# Designing a minibinder against SSU05_0194

The target is SSU05_0194, a nucleoid-associated protein from Streptococcus.

Target sequence: MMNMQNMMRQAQKLQKQMEKSQAELAATQFTGSSVQDLVTATFTGDKKLVSIDFKADVVDADDLETLQEMTIQAVNAALTKVDEATQKKLGAFAGKLPF

The starting binder has 75 residues and two helices: NNSSSSSGPSFDTLRNGIKKLIRIFERFIRRRRDEDDDEEEEEEEEEEFEEELEEVRRKLLKPFADALRQGEKAQ

Here is the predicted structure of the unmutated complex.
Amino acid sequence: MMNMQNMMRQAQKLQKQMEKSQAELAATQFTGSSVQDLVTATFTGDKKLVSIDFKADVVDADDLETLQEMTIQAVNAALTKVDEATQKKLGAFAGKLPF
Amino acid sequence: NNSSSSSGPSFDTLRNGIKKLIRIFERFIRRRRDEDDDEEEEEEEEEEFEEELEEVRRKLLKPFADALRQGEKAQ
Repeated sequence: MMNMQNMMRQAQKLQKQMEKSQAELAATQFTGSSVQDLVTATFTGDKKLVSIDFKADVVDADDLETLQEMTIQAVNAALTKVDEATQKKLGAFAGKLPF
Repeated sequence: NNSSSSSGPSFDTLRNGIKKLIRIFERFIRRRRDEDDDEEEEEEEEEEFEEELEEVRRKLLKPFADALRQGEKAQ
């Protein structure tokens, strides 16, 4: 029987490292913007929306479609940054996984 | 649609794989401390252990590691 207690301890250490890395990501904020910075959205790394900022120029009661489109752009840009940061944090574990 | 079904590696995937590994090791270690082992039951337990370990390796950890390595190269 290979040293299973040692293997379990290594898995527990990896679990702690993973939880720490995830907590660091969740404490980080990521900002995305639309074209011309008319809308800016900020998310945490665990994908909670923190704020949305609108420049006055984008607020037009006769053109809600532009506001909607700029908001979507900003939100998606921020979430893309979250995804990129998530991949970088997970990359630190690529050489540590048993396979 | 051609989608994007998701799933690149995530912290949930990693967490679930590690958690399952720990449960497998704990169960097997606990069974080894049991004084009621007979030889046939011990063989069945080892076979079950190997099946569970291979399932974790096949489903969770190896695809996860490969996806991370592929993503790292794309940089």

The site spans the target's methionine-rich N-terminal helix, running to about L25, and its C-terminal helix and tail, from D83 to F99. Binder helix 1 lies mainly along the former, while helix 2 reaches both ends of the target chain. Every structure and change in binding described here is computed, with nothing measured.

## 1. Positions 11 and 49

With F to Y at position 11 and F to L at position 49, the binder is predicted to outbind the starting design. Y11, in helix 1, stays among target M18, S21, Q22, T86 and L90, giving up K89 but adding a hydrogen bond to S21. L49, in helix 2, keeps the contact with target M4. The new hydroxyl plausibly helps, though the swaps are not tested separately. Both carry forward.

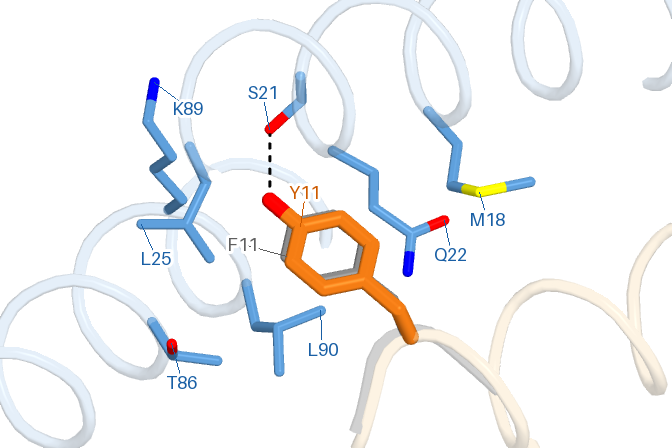
F to Y at position 11 near target M18, S21, Q22 and L90, with the old side chain gray, the new one orange and target residues blue. Dashes in these pictures mark polar contacts in a single prediction; some don't hold up in repeat predictions, and the text doesn't count them.

## 2. Positions 18 and 57

The computed binding call for I to T at position 18 with R to F at position 57 is a large loss against the best design so far. T18 keeps target Q15 but trades target L14 for A11, while F57 meets target F99 as the arginine does. A smaller, more polar residue may cover the helix less well, but either swap could be responsible. Neither is kept.

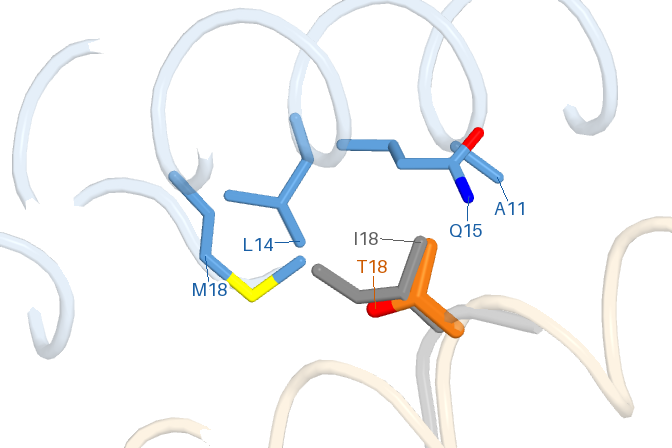
I to T at position 18, with target A11, L14, Q15 and M18.

## 3. Position 65

For the variant with A to L at position 65, predicted affinity improves. The helix 2 alanine only grazes target A94, whereas leucine reaches both A94 and L97, probably filling nonpolar space that a methyl group leaves open. Binder F64 also gains target L97, and binder L68 forms a backbone hydrogen bond with target Q87. The swap stays.

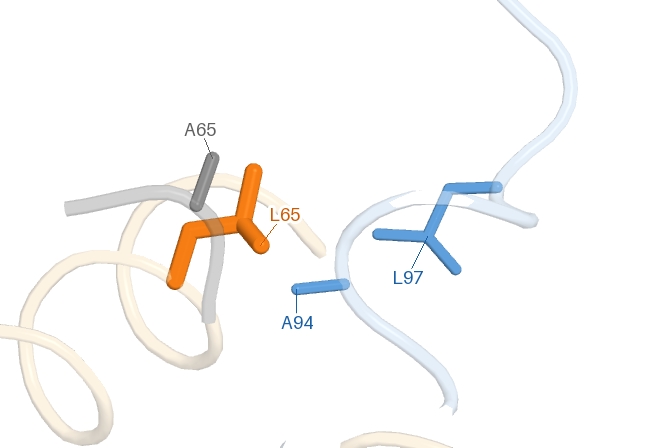
A to L at position 65 beside target A94 and L97, with the old binder laid onto the new pose.

## 4. Positions 26 and 53

With E to S at position 26 and L to P at position 53, the binder is expected to fall far short of the best design so far. Beforehand, E26 rests against target M8 and L53 has no consistent partner. The variant cannot be placed reliably, so its contacts are unknown. Proline may disrupt helix 2, although the serine could also contribute. Both are dropped.

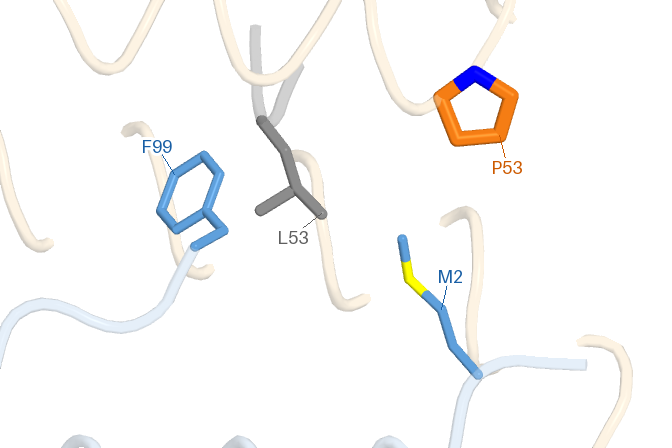
L to P at position 53 near target M2 and F99, with the variant laid onto the earlier design's pose.

## 5. Positions 25 and 46

The predicted binding call for F to L at position 25 with E to D at position 46 is a gain. L25 retains target M4, M7 and M8, while position 46 stays at the fringe near target M1. Binder L21, I22 and L53 gain target A11, M8 and M7 respectively, though binder F28 loses M4 and F64 loses L97. Leucine may let the helices settle closer, but the credit belongs to the pair, which carries forward.

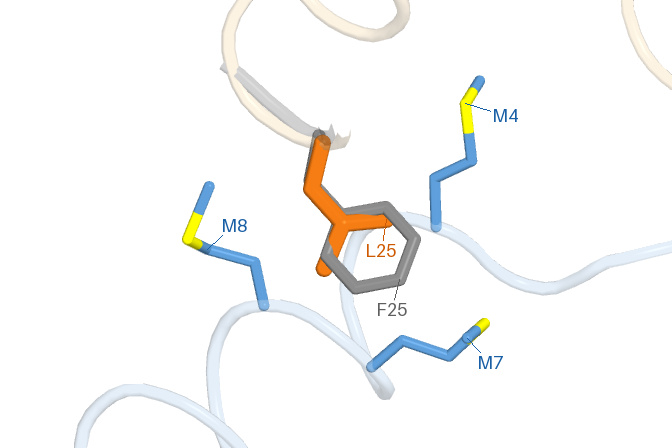
F to L at position 25, with target M4, M7 and M8.

## 6. Positions 32 and 71

For R to L at position 32 with G to A at position 71, modelled affinity declines sharply. L32 meets target M4 as the arginine does, and A71 loses the glycine's faint contact with target Q87. Elsewhere, binder L65 leaves target A94 and L97, and binder L61 leaves F99. This suggests that helix 2 shifts, though which swap moves it is unclear. Neither stays.

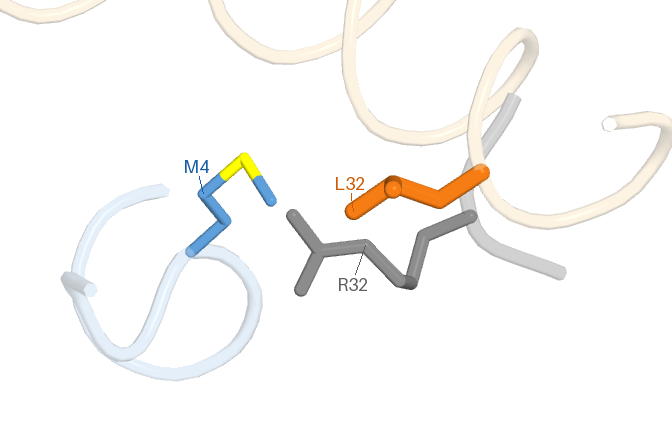
R to L at position 32, beside target M4.

## 7. Position 28

As long as F to D at position 28 is included, the binder is predicted to underperform the best design so far. Both residues only brush target M4, but neighboring binder R32 now loses its contact with M4. Aspartate may suit this nonpolar neighborhood poorly or weaken helix 1. F28 is retained.

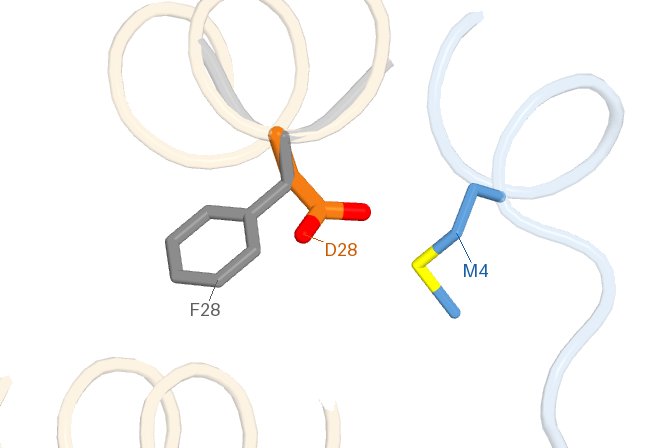
F to D at position 28, beside target M4.

## 8. Positions 32 and 49

The computed binding call for R to K at position 32 with L to N at position 49 is a large loss. R32 lies against target M4 and L49 against M2 and M4, but neither replacement holds a contact. The salt bridge from binder R15 to target E19 also disappears. Polar asparagine is probably a poor partner for methionines, though lysine may share the blame. Both are discarded.

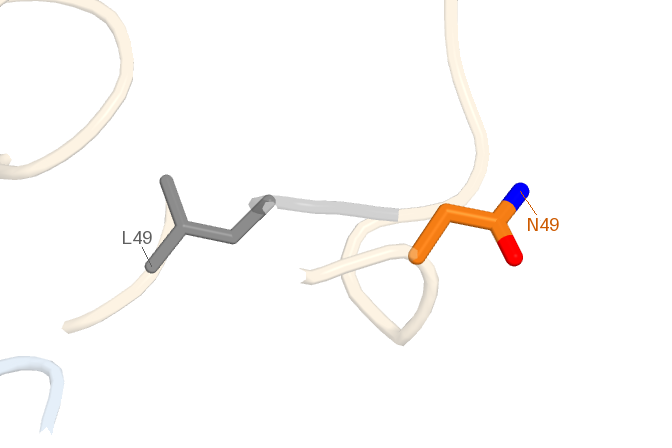
L to N at position 49, with the old binder laid onto the new pose and no target residue near enough to draw.

## 9. Position 11

For the variant with Y to L at position 11, predicted affinity declines. Leucine keeps target M18, Q22 and L90 but loses T86 and S21, hydrogen bond included. Binder R15 also loses its salt bridge to target E19. This lone swap suggests that the pocket favors tyrosine's reach and hydroxyl over a shorter hydrocarbon. Y11 stays.

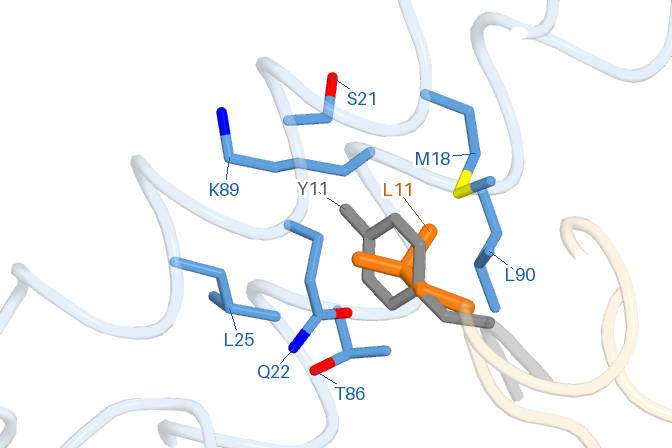
Y to L at position 11, among target M18, S21, Q22, T86 and L90.

## 10. Positions 29 and 46

With I to Y at position 29 and D to N at position 46, the binder is expected to trail the best design so far by a wide margin. I29 spans target M4, Q5 and M8, while tyrosine reaches only M8. N46 loses the aspartate's light contact with target M1 and M2. The ring may fit poorly here, but its effect cannot be separated from the lost charge. Neither is kept.

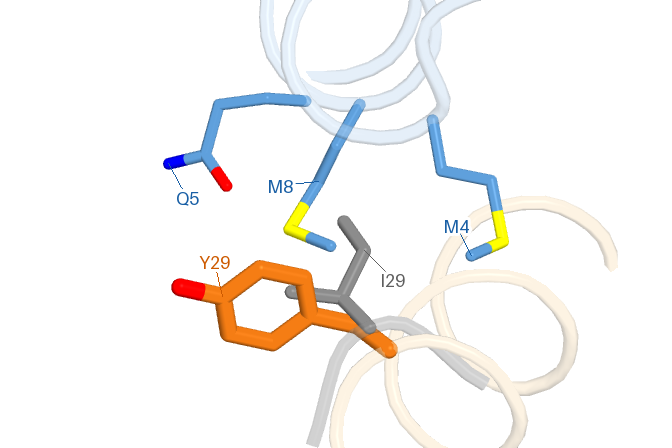
I to Y at position 29, with target M4, Q5 and M8.

## 11. Positions 64 and 72

The predicted binding call for F to W at position 64 with E to L at position 72 is a gain. W64 preserves the contact with target L90. E72 hardly reaches target Q87, whereas leucine lies against Q87 and K88, plausibly covering their hydrocarbon stems. Binder Q75 adds a hydrogen bond to the backbone of target E84, and binder L25 gains target F99. The swaps carry forward together, their separate shares unknown.

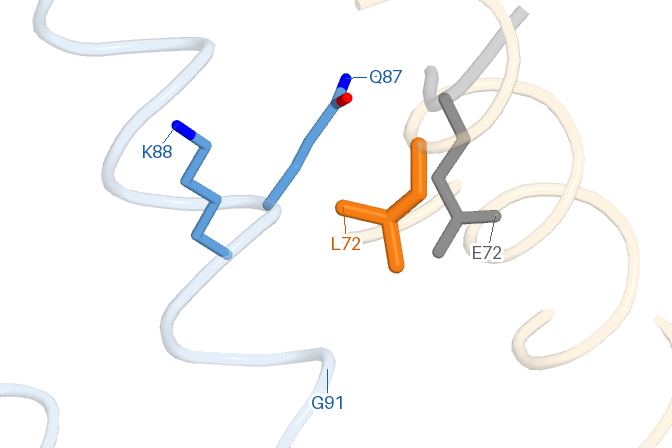
E to L at position 72, with target Q87, K88 and G91.

## 12. Position 68

For the variant with L to A at position 68, computed affinity declines. Leucine sits against target Q87 and L90, while alanine only skims L90, G91 and A94. Binder L25 and L53 also lose target F99. Helix 2 seems to need a sizable side chain here to bridge the gap, so L68 remains.

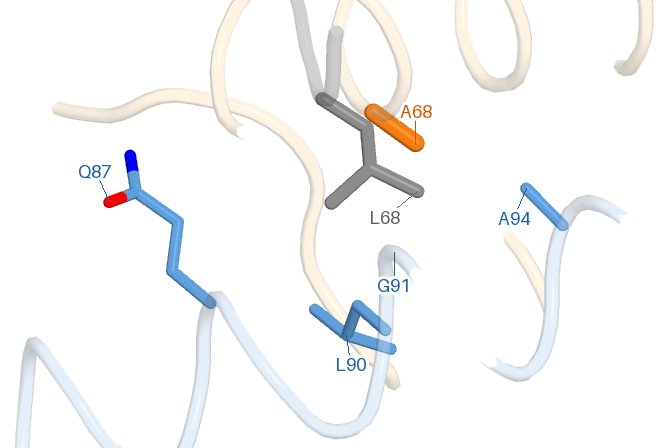
L to A at position 68, with target Q87, L90, G91 and A94.

## 13. Positions 11 and 14

With Y to I at position 11 and L to M at position 14, the binder is predicted to fall well below the best design so far. I11 loses target S21 and its hydrogen bond, and M14 keeps target M18 but loses F93. Binder R15 also lets go of target M18 and E19. Both swaps may loosen the patch where the target's helices meet, and both are dropped.

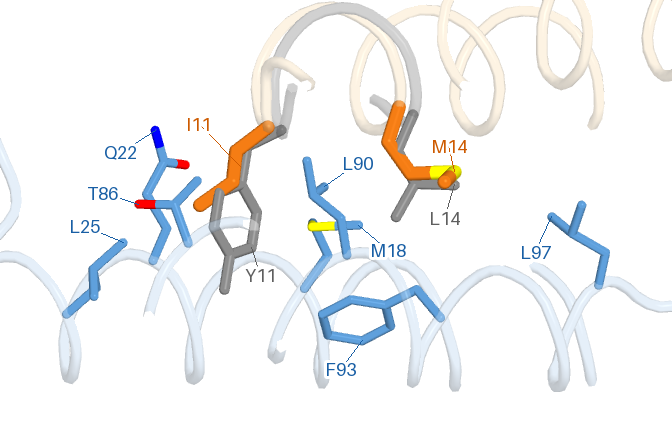
Y to I at position 11 and L to M at position 14, with target M18, Q22, L90 and F93.

## 14. Positions 1 and 22

The modelled binding call for N to Y at position 1 with I to Y at position 22 is a loss. Position 1, in the binder's opening loop, has no lasting contact either way. Y22 keeps target M8 and Q12 but loses A11, and binder E26 leaves target M8. The ring is the likelier cause, perhaps too bulky to nestle beside the alanine. Neither swap stays.

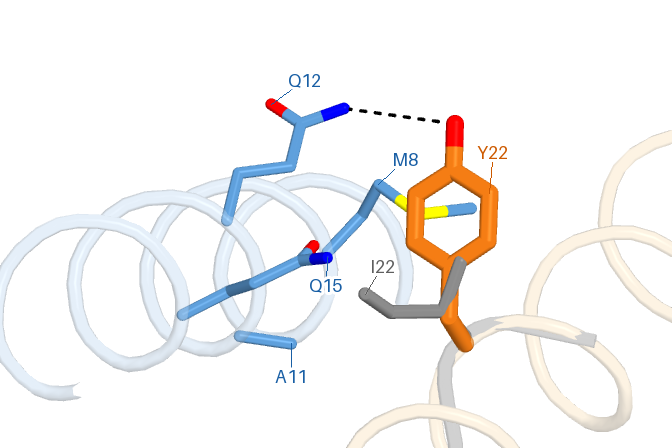
I to Y at position 22, with target M8, A11, Q12 and Q15.

## 15. Positions 11 and 29

For Y to W at position 11 with I to L at position 29, predicted affinity declines. Tryptophan extends its reach to target L25, K89 and F93, but the hydrogen bond to S21 goes, as does binder R15's salt bridge. L29 meets target M4 and M8 just as isoleucine does. Broader contact may not repay the lost polar bonds, though L29 could also matter. Both are set aside.

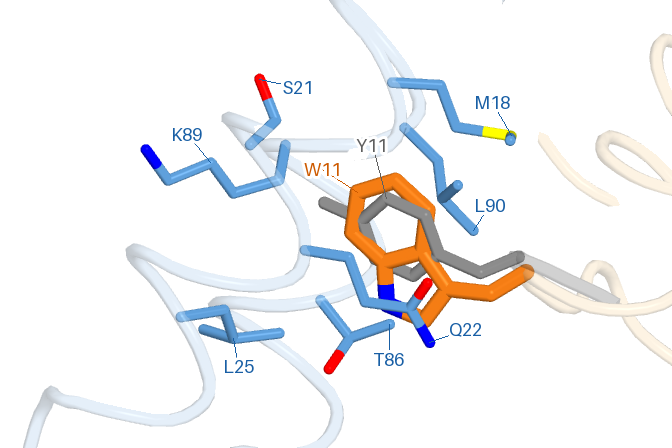
Y to W at position 11, with target M18, S21, L25, K89 and L90.

## 16. Positions 2 and 29

With N to S at position 2 and I to F at position 29, the binder is expected to underperform the best design so far. Position 2 stays clear of the target. F29 keeps target M4 and M8 and adds Q5, so its own contacts do not explain the result. Binder L25 and L53 lose target F99, hinting that the ring disturbs the wider fit. Neither is kept.

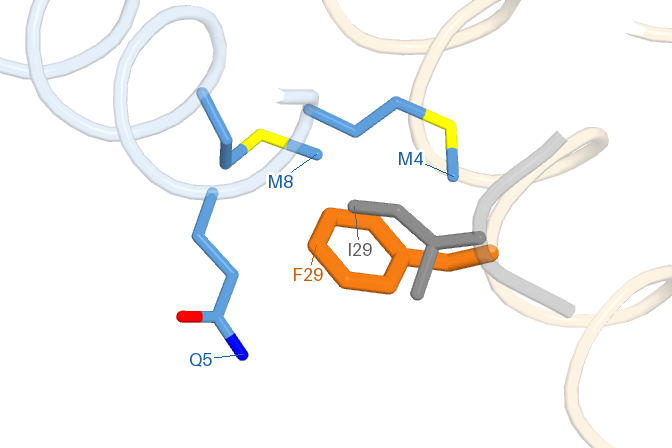
I to F at position 29, with target M4, Q5 and M8.

## 17. Positions 9 and 14

The computed binding call for P to Y at position 9 with L to I at position 14 is a large loss. In the loop, Y9 firms up the proline's slight contact with target Q87. However, I14 loses target F93 and only grazes M18 and L90, while binder W64 leaves L90. Leucine's shape may matter at 14, though removing proline could also alter the loop. Both are discarded.

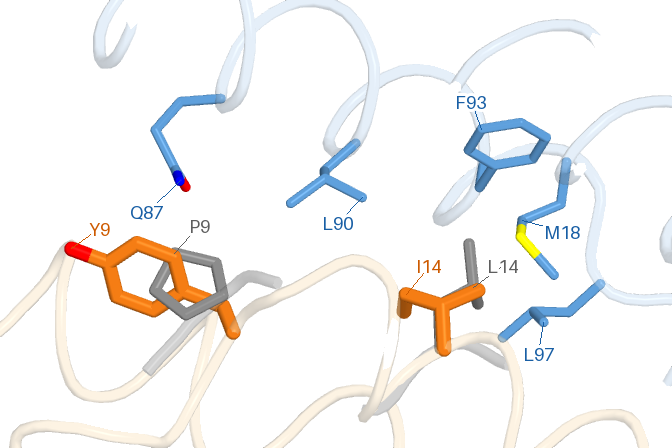
L to I at position 14 and P to Y at position 9, with target M18, Q87, L90 and F93.

## 18. Positions 25 and 57

For L to F at position 25 with R to V at position 57, predicted affinity declines. F25 keeps target M7 and M8 but trades F99 for M4. V57 still touches target F99 but cannot make arginine's hydrogen bond to its backbone. Binder R32 and L49 both lose target M4. Crowding by the ring and the missing bond are both plausible causes, and neither swap stays.

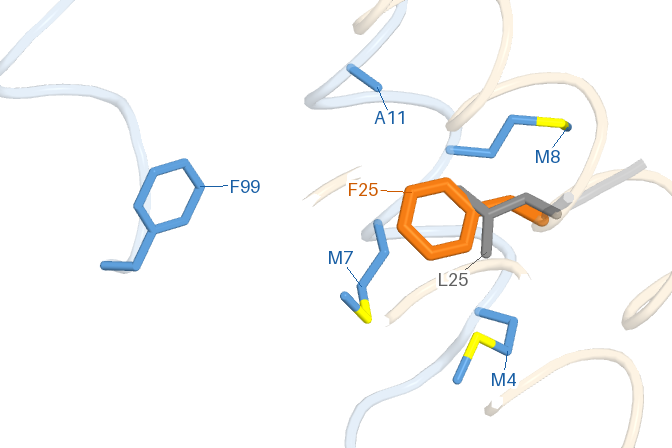
L to F at position 25, with target M4, M7, M8, A11 and F99.

## The resulting design

The best design overall comes from step 11, combining Y11, L25, D46, L49, W64, L65 and L72. It is predicted to bind far better than the start, with a confidently modelled interface.

Final sequence: NNSSSSSGPSYDTLRNGIKKLIRILERFIRRRRDEDDDEEEEEEEDEELEEELEEVRRKLLKPWLDALRQGLKAQ

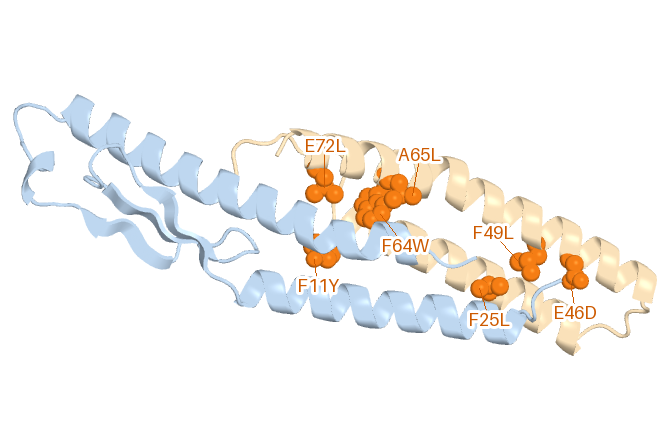
The final complex, with the target pale blue, the binder pale orange and side chains that differ from the start as orange spheres.

## What this target wants

The predictions favor a largely nonpolar interface with a few well-placed polar bonds. On binder helix 1, they favor tyrosine at 11, hydrogen bonded to target S21, leucine at 14 against target M18 and F93, and arginine at 15 paired with target E19. Medium aliphatic residues at binder 18, 22, 25 and 29 follow the target's N-terminal helix, with binder R32 and L49 covering target M4.

On helix 2, they favor arginine at 57 for target F99, an aromatic at 64 for target L90, and leucines at 65, 68 and 72 along the C-terminal helix. Single swaps support Y11, F28, L65 and L68 directly. The other preferences rest on paired swaps or contacts alone and are less certain.

The predictions discourage rings at binder 22, 25 and 29, small or polar replacements at 18, 28, 49 and 68, reshaping position 14, and proline within helix 2. Even a swap that adds local contact deserves caution if it costs a polar bond or loosens the hold on the target's tail.